# Fitting a nanobody to adenosylmethionine decarboxylase

An exposed tyrosine, with charged side chains nearby, marks a largely helical site on adenosylmethionine decarboxylase, the target of this nanobody.

Target sequence: MFGPHLTLDLSECNPRKLSDLTYIYNLLDELPDVIGMHKITPPYTFVYRPTHNPGEWGISGFVIIAESHVSIHTFPDNGHAFVDIFSCKQFDLHKAMNFVVSSLEARRADKKISGRGKEYPREIESAREIVARSRPTLRH

Starting nanobody: QLQLVESGGGLVQAGGSMRLSCAASGTIIDTRMGWHRQAPGKQRELVAKIVGDVPLYDDSVKGRFTISRDNTKNTVYLQMNSLKVEDTAVYYCAAKDLFSSEPDYWGQGTQVTVSS

The predicted pose of the binder on its target:
């Protein structure tokens, strides 16, 4: 497995926090420290205001970590937020989730944890072995 | 307004221990309290902070210092063990409102002097 991917669907969040650009920036700026990862750039955050669904306005943002990322999309009028955390390295999934949930004061959180690159080897020897075993199976 | 009052500083021998306290006299709006220090002739630097429920430390103090918080008393502590002469500084408590990009509130500082 290359690395974990944590996705969080948050409900009944604090709308003041969801609607504050500086607050969301600070959340993205601090989350890598919480999970022991180093940012390679500052966070980028912006307000999104769709013309066709104005009640679906919110804040979008991301921060890039070496071979990793965190992203967030908020919907203040609905009290919802969506947070993605992917890393090439293992990280404490509970610590990450607890930090985001408490920071946004979400009353409900639906999480999904997946492994990315389950067949992605980290050494050349393993890569050769996996490819050889996989090719006969797939051809059938 | 939030006001921060540090206590617990003083003189201590190298290898010794000391505990600093920072009492907040107002409503704590966020969870980003921490400790900074300023040695003579140097700029103020972060020592430790609590981000949510996660303590974070400067590399120079990891394993020797412990930050903790008592939410019922609006108080943050810095336990300093295995003190070195290099730890001599004025220690400042700081609190950050997460609706601001910098610490908004500072204590007056408490002197810590580590003698050899």
């Amino acid at each position: 497995m290359f690395g974990p991917h944590l996705t969080l669907d948050l409900s009944e969040c604090n709308p003041r926090k969801l609607s504050d650009l500086t607050y969301i920036y600070n959340l993205l700026d601090e989350l890598p420290d919480v999970i022991g990862m180093h940012k390679i750039t500052p966070p980028y955050t912006f307000v999104y205001r769709p013309t066709h669904n104005p009640g679906e306005w919110g804040i979008s943002g991301f921060v890039i970590i070496a071979e990793s990322h965190v992203s967030i999309h908020t919907f203040p009028d609905n009290g919802h937020a969506f947070v993605d955390i992917f890393s090439c390295k293992q990280f404490d999934l509970h610590k990450a989730m607890n930090f985001v949930v408490s920071s946004l004061e979400a009353r409900r959180a639906d999480k999904k944890i997946s492994g990315r690159g389950k067949e992605y080897p980290r050494e050349i020897e393993s890569a050769r072995e996996i490819v050889a075993r996989s090719r006969p199976t797939l051809r059938h | 307004q939030l006001q921060l009052v540090e206590s617990g500083g003083g003189l201590v021998q190298a290898g010794g221990s000391m505990r600093l306290s920072c009492a907040a006299s107002g409503t704590i709006i966020d969870t980003r309290m921490g400790w900074h220090r300023q040695a003579p002739g140097k700029q103020r630097e972060l020592v430790a902070k609590i981000v949510g429920d996660v303590p974070l430390y400067d590399d120079s103090v990891k394993g020797r210092f412990t930050i903790s918080r008592d939410n019922t008393k609006n108080t943050v502590y810095l336990q300093m063990n295995s003190l070195k002469v290099e730890d001599t500084a004025v220690y400042y408590c700081a609190a950050k409102d997460l609706f601001s990009s910098e610490p908004d509130y500072w204590g007056q500082g408490t002197q810590v002097t580590v003698s050899s």

All structures and changes in binding described here are predictions, not measurements. Each step mutates the template, the best design so far. Mutations are always in the binder, whose binding loops are CDR1, CDR2 and CDR3.

## F99→W

Problem: In CDR3, F99 rests against target R16, K17, D20 and the tyrosine, Y23. What does tryptophan do here?

Solution: The modelled interaction gets much stronger, and this becomes the template. W99 keeps the same partners, and binder K49 now packs against target D33. The broader ring probably covers the patch more fully.

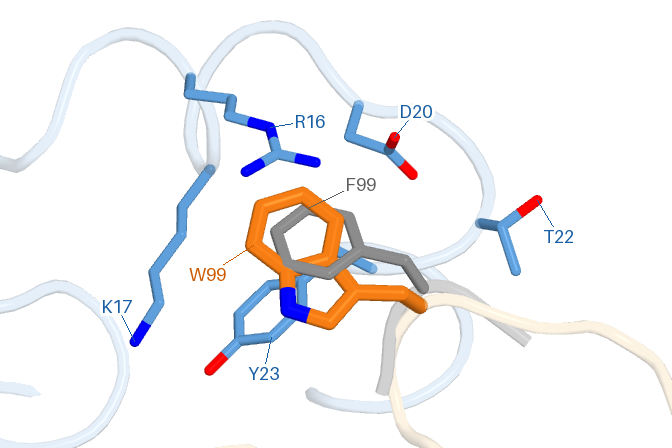
F99→W, with the old side chain gray, the new one orange, and target R16, K17, D20, T22 and Y23 blue. Each close-up shows one of several predicted models, with close polar atoms joined by dashes; the discussion ignores those that don't recur across predictions.

## S101→P

Problem: S101 in CDR3 only grazes target T22. How does proline fare?

Solution: It brings a large predicted loss. P101 still grazes T22, so contacts do not explain the result; proline may restrict the loop's shape.

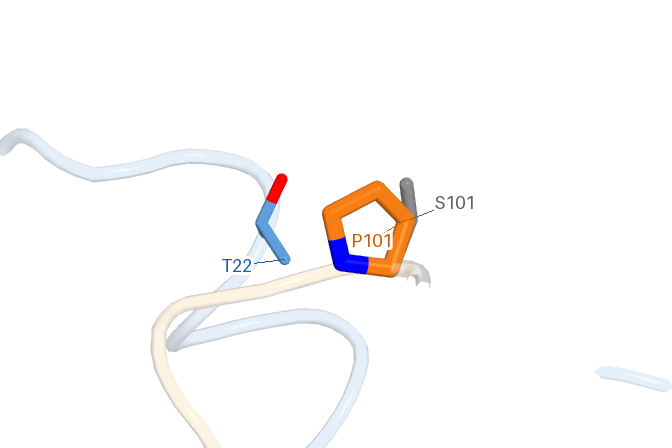
S101→P beside target T22.

## D97→N + L98→V

Problem: In CDR3, D97 brushes target N26, while L98 lies against Y23 and N26, with a backbone hydrogen bond to N26. What follows from an amide and a shorter side chain?

Solution: The pair is predicted to bind far more weakly. N97 still brushes N26; V98 keeps the hydrogen bond but packs only against Y23. Binder D30 also loses its contacts, including a salt bridge to target K17. Either mutation could be disturbing neighboring CDR1.

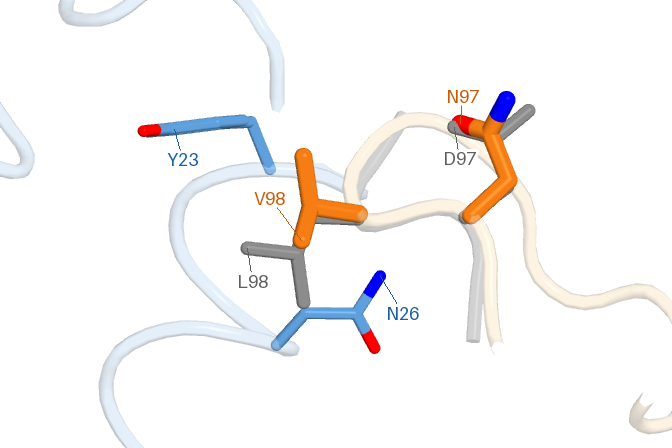
D97→N + L98→V with target Y23 and N26.

## W99→N

Problem: W99 covers target R16, K17, D20 and Y23. How does a small polar residue compare?

Solution: It underperforms badly in silico, and no reliable pose emerges. Asparagine may be a poor partner for the tyrosine ring and the nonpolar stems of arginine and lysine.

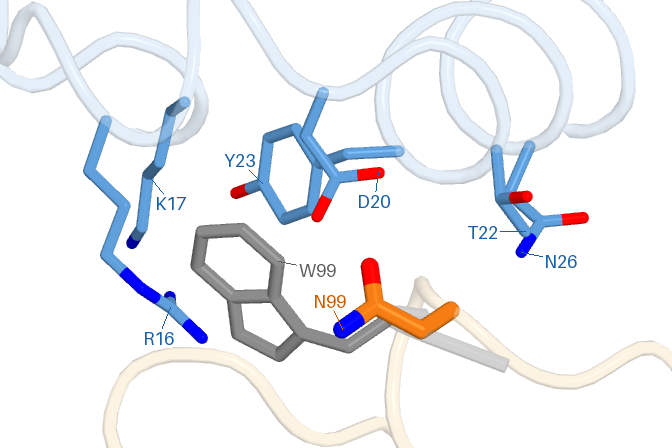
W99→N among target R16, K17, D20, T22, Y23 and N26.

## D53→G + S101→P

Problem: D53 in CDR2 has no lasting target contact, and S101 skims target T22. What if one loop gains flexibility while the other stiffens?

Solution: The predicted loss is large, leaving the binder's placement uncertain. Proline was costly alone and could account for this, so the glycine's effect cannot be read.

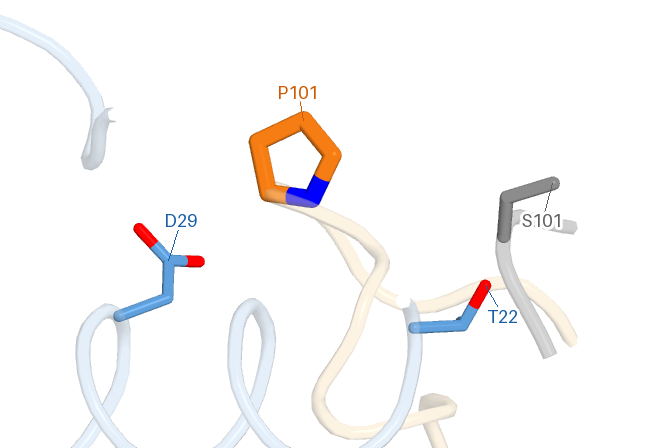
S101→P near target T22 and D29, with the variant laid onto the template's pose.

## D30→R

Problem: D30 in CDR1 forms a salt bridge with target K17, touches Y23 and lies near the like-charged E105. What does reversing its charge do?

Solution: The modelled interaction gets much weaker, with no dependable pose. Losing the bridge and facing K17 with a bulky positive group likely outweighs any attraction to E105.

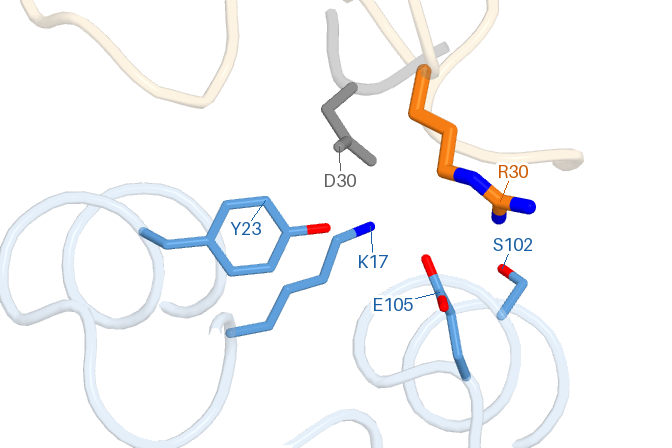
D30→R with target K17, Y23, S102 and E105.

## S100→H + S101→H

Problem: In CDR3, S100 has a backbone hydrogen bond to target N26, and S101 lightly meets T22. How do two histidines perform?

Solution: They underperform in silico. H101 settles against target T22 and Y25, but H100 loses the bond and merely brushes T22 and N26. The added packing apparently fails to compensate.

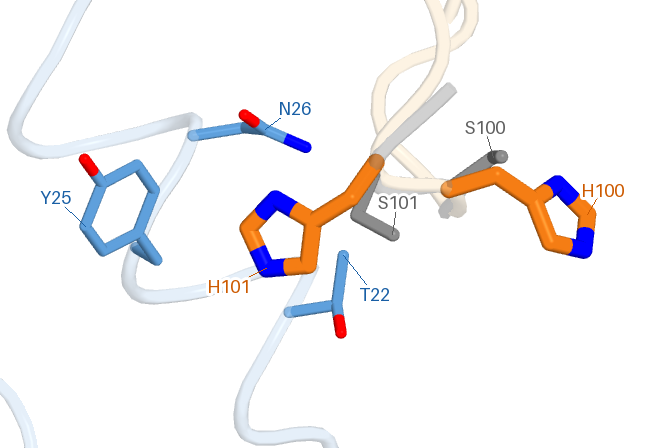
S100→H + S101→H beside target T22, Y25 and N26.

## K49→L + W99→Y

Problem: K49 in CDR2 forms salt bridges with target E30 and D33, while W99 spans R16, K17, D20 and Y23. What comes of a neutral side chain and a smaller ring?

Solution: Predicted binding is far weaker, and the complex has no convincing arrangement. Removing a positive charge beside two acids is a plausible cause, though the tyrosine may contribute.

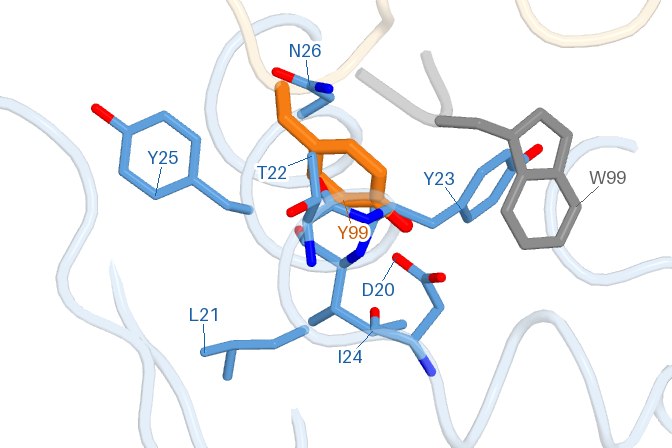
W99→Y near target D20 through N26, with the variant laid onto the template's pose.

## D30→K + V54→M

Problem: D30 pairs with target K17, and V54 in CDR2 nestles against target V34, K95 and F99. How do lysine and methionine fare?

Solution: The result is a large predicted loss without a trustworthy pose. This echoes the earlier charge reversal, although the longer methionine might also crowd its neighbors.

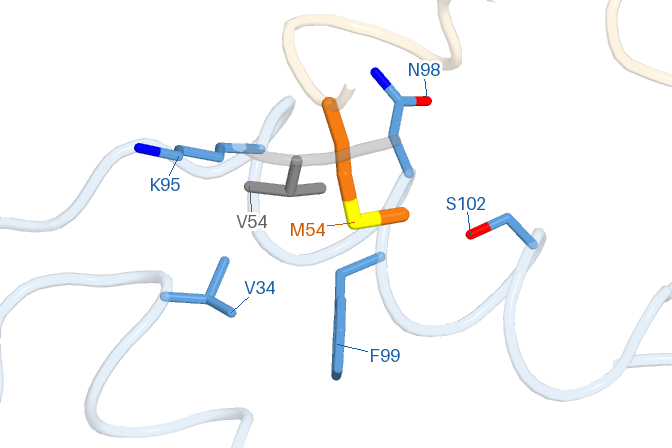
V54→M among target V34, K95, N98, F99 and S102.

## D53→G + P55→T

Problem: In CDR2, D53 lacks a steady partner and P55 just reaches target K95. What happens with glycine and threonine?

Solution: This design is predicted to bind more tightly and becomes the template, retaining W99. Backbone hydrogen bonds now link T55 to target K95 and binder G52 to target S102. G53 grazes S102, while binder V51 leaves target E30. A freer backbone may let the loop settle against the helix, but neither mutation can be credited alone.

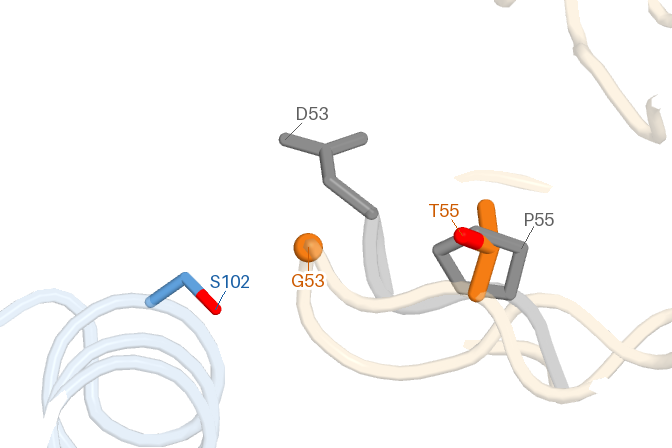
D53→G + P55→T with target S102.

## M33→I

Problem: M33 in CDR1 makes no consistent contact with the target. Does isoleucine matter?

Solution: Predicted binding is essentially unchanged, so the template stays. I33 also remains off the interface. Elsewhere, binder V51 regains target E30, binder L56 meets target K95, and binder V54 leaves target V34, shifts that may cancel out.

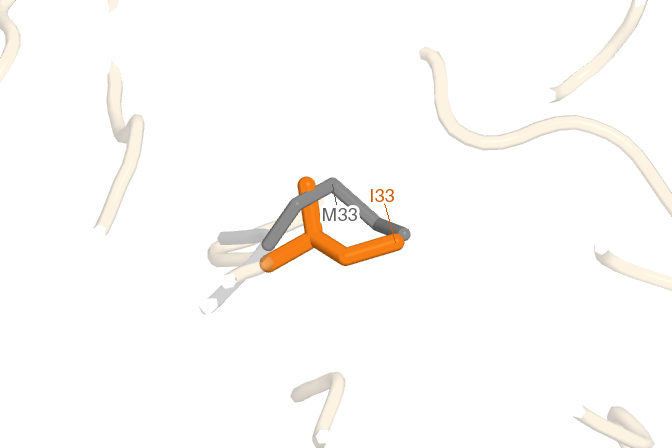
M33→I, with no target residue close enough to draw.

## G52→P + S101→P

Problem: G52 in CDR2 has a backbone hydrogen bond to target S102, and S101 skims T22. What do two prolines do?

Solution: The modelled interaction gets far weaker. P52 contacts target F99, S102 and S103 but loses the bond, and P101 has no stable partner. Since S101→P is costly alone, the share due to P52 is unclear.

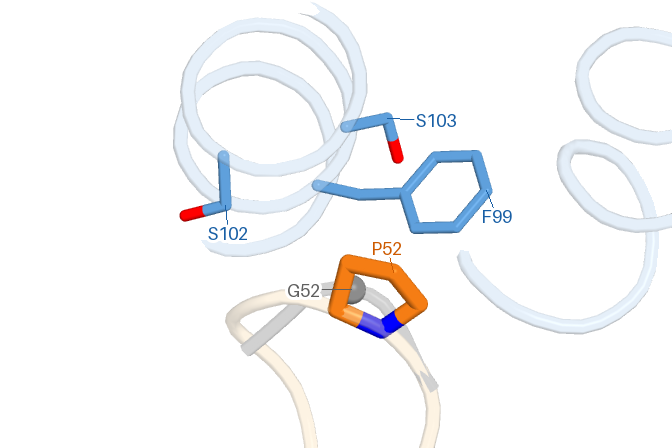
G52→P against target F99, S102 and S103.

## G52→Q + L56→K

Problem: G52 bonds to target S102, while L56, also in CDR2, leans on D33 and V34. How do two long polar side chains compare?

Solution: They underperform heavily in silico. Q52 touches target F99 and K56 forms a salt bridge with D33, but the S102 bond and leucine's packing disappear, as does binder K49's packing against D33. The new charge pair seemingly cannot replace that close fit.

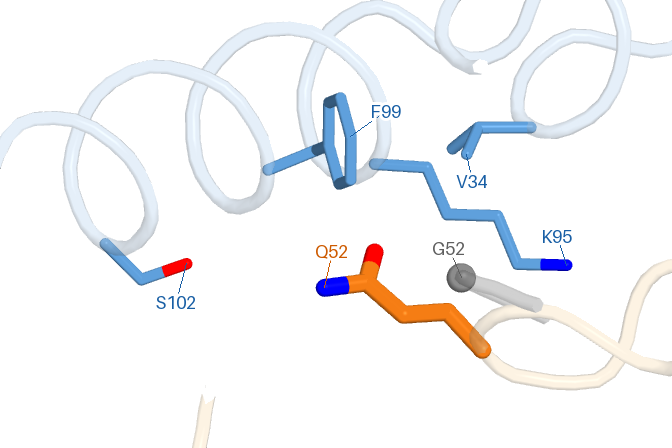
G52→Q near target V34, K95, F99 and S102, with the old binder laid onto the new pose.

## V51→A

Problem: V51 in CDR2 sits against target F99. What does trimming it to alanine do?

Solution: A large predicted loss follows, with no well-defined pose. Valine's branches probably supply hydrophobic contact with the ring and may brace the loop.

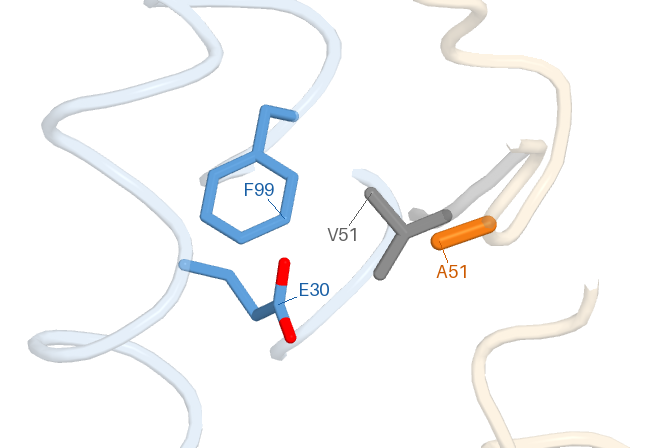
V51→A near target E30 and F99, with the variant laid onto the template's pose.

## D30→T + S100→R

Problem: D30 engages target K17 and Y23, and S100 has its backbone bond to N26. What changes with threonine and arginine?

Solution: The variant is predicted to bind much more weakly. R100 preserves the bond and binder V54 picks up target N98, but T30 holds no steady contact. The missing salt bridge is the likelier cause, though arginine is not tested alone.

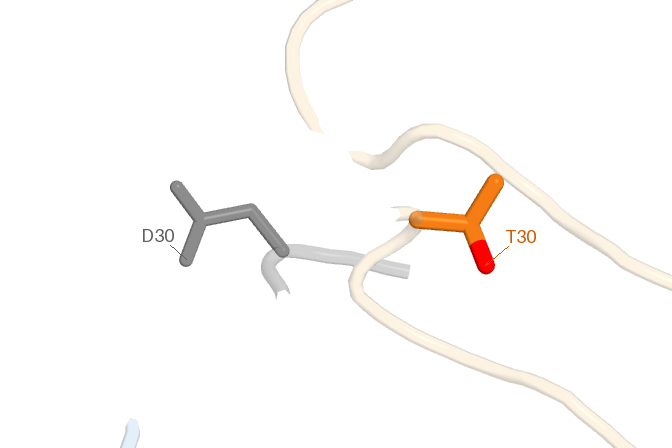
D30→T, with the old binder laid onto the new pose and no target residue near enough to draw.

## W99→A

Problem: W99 lies across target R16, K17, D20 and Y23. What if only a methyl group remains?

Solution: The modelled interaction gets weaker. A99 only brushes target D20, T22, Y23 and N26, suggesting that lost packing is the cost. Yet the gap is milder than those separating tryptophan from asparagine or phenylalanine before CDR2 changed, so size alone cannot explain this position.

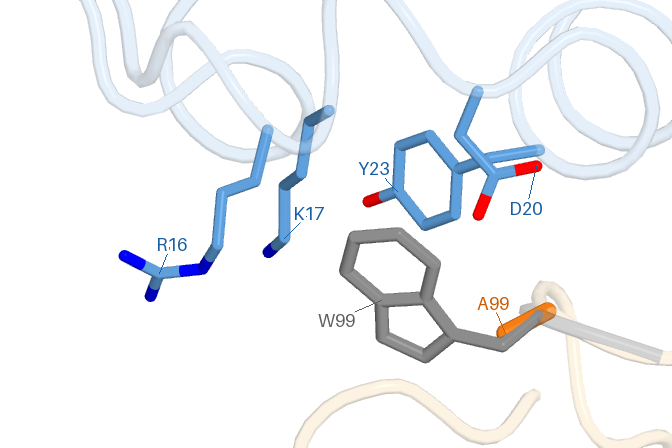
W99→A with target R16, K17, D20 and Y23.

## D30→N

Problem: D30 bridges to target K17 and touches Y23, close to E105. What does this step show by keeping the shape and removing the charge?

Solution: The predicted loss is large. N30 scarcely reaches K17; meanwhile binder V54 trades target V34 for N98, and binder L56 meets target K95. Together with the other replacements here, this suggests that the negative charge itself matters.

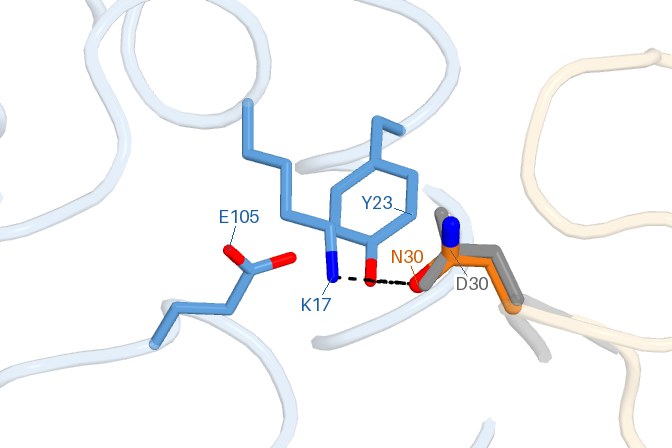
D30→N with target K17, Y23 and E105.

## What this target wants

The best design carries F99→W + D53→G + P55→T. It far outperforms the starting nanobody in silico, and its interface is predicted with confidence.

Final sequence: QLQLVESGGGLVQAGGSMRLSCAASGTIIDTRMGWHRQAPGKQRELVAKIVGGVTLYDDSVKGRFTISRDNTKNTVYLQMNSLKVEDTAVYYCAAKDLWSSEPDYWGQGTQVTVSS

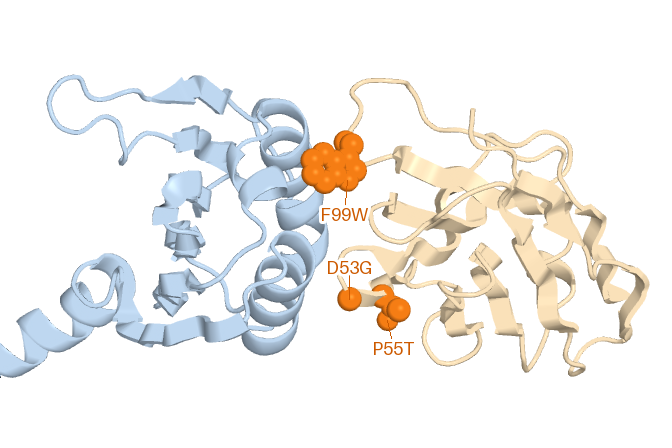
The final complex, with the target pale blue, the binder pale orange and the side chains that differ from the start as orange spheres.

Around target Y23, the predictions favor tryptophan at binder position 99, leucine at 98, and aspartate at 30 to pair with target K17. Binder L98 and S100 hold target N26 through backbone hydrogen bonds.

The target's acids take positive partners: binder R32 meets E30, and binder K49 meets both E30 and D33. Hydrophobic binder residues V51, V54 and L56 cover the area around target V34 and F99. With G53 and T55 together, CDR2 adds backbone bonds from G52 to target S102 and from T55 to target K95.

The predictions argue against removing or reversing the charge at binder position 30, shrinking V51 or W99, and placing proline at 101. They also disfavor the variants that gain side-chain contacts while giving up a backbone hydrogen bond.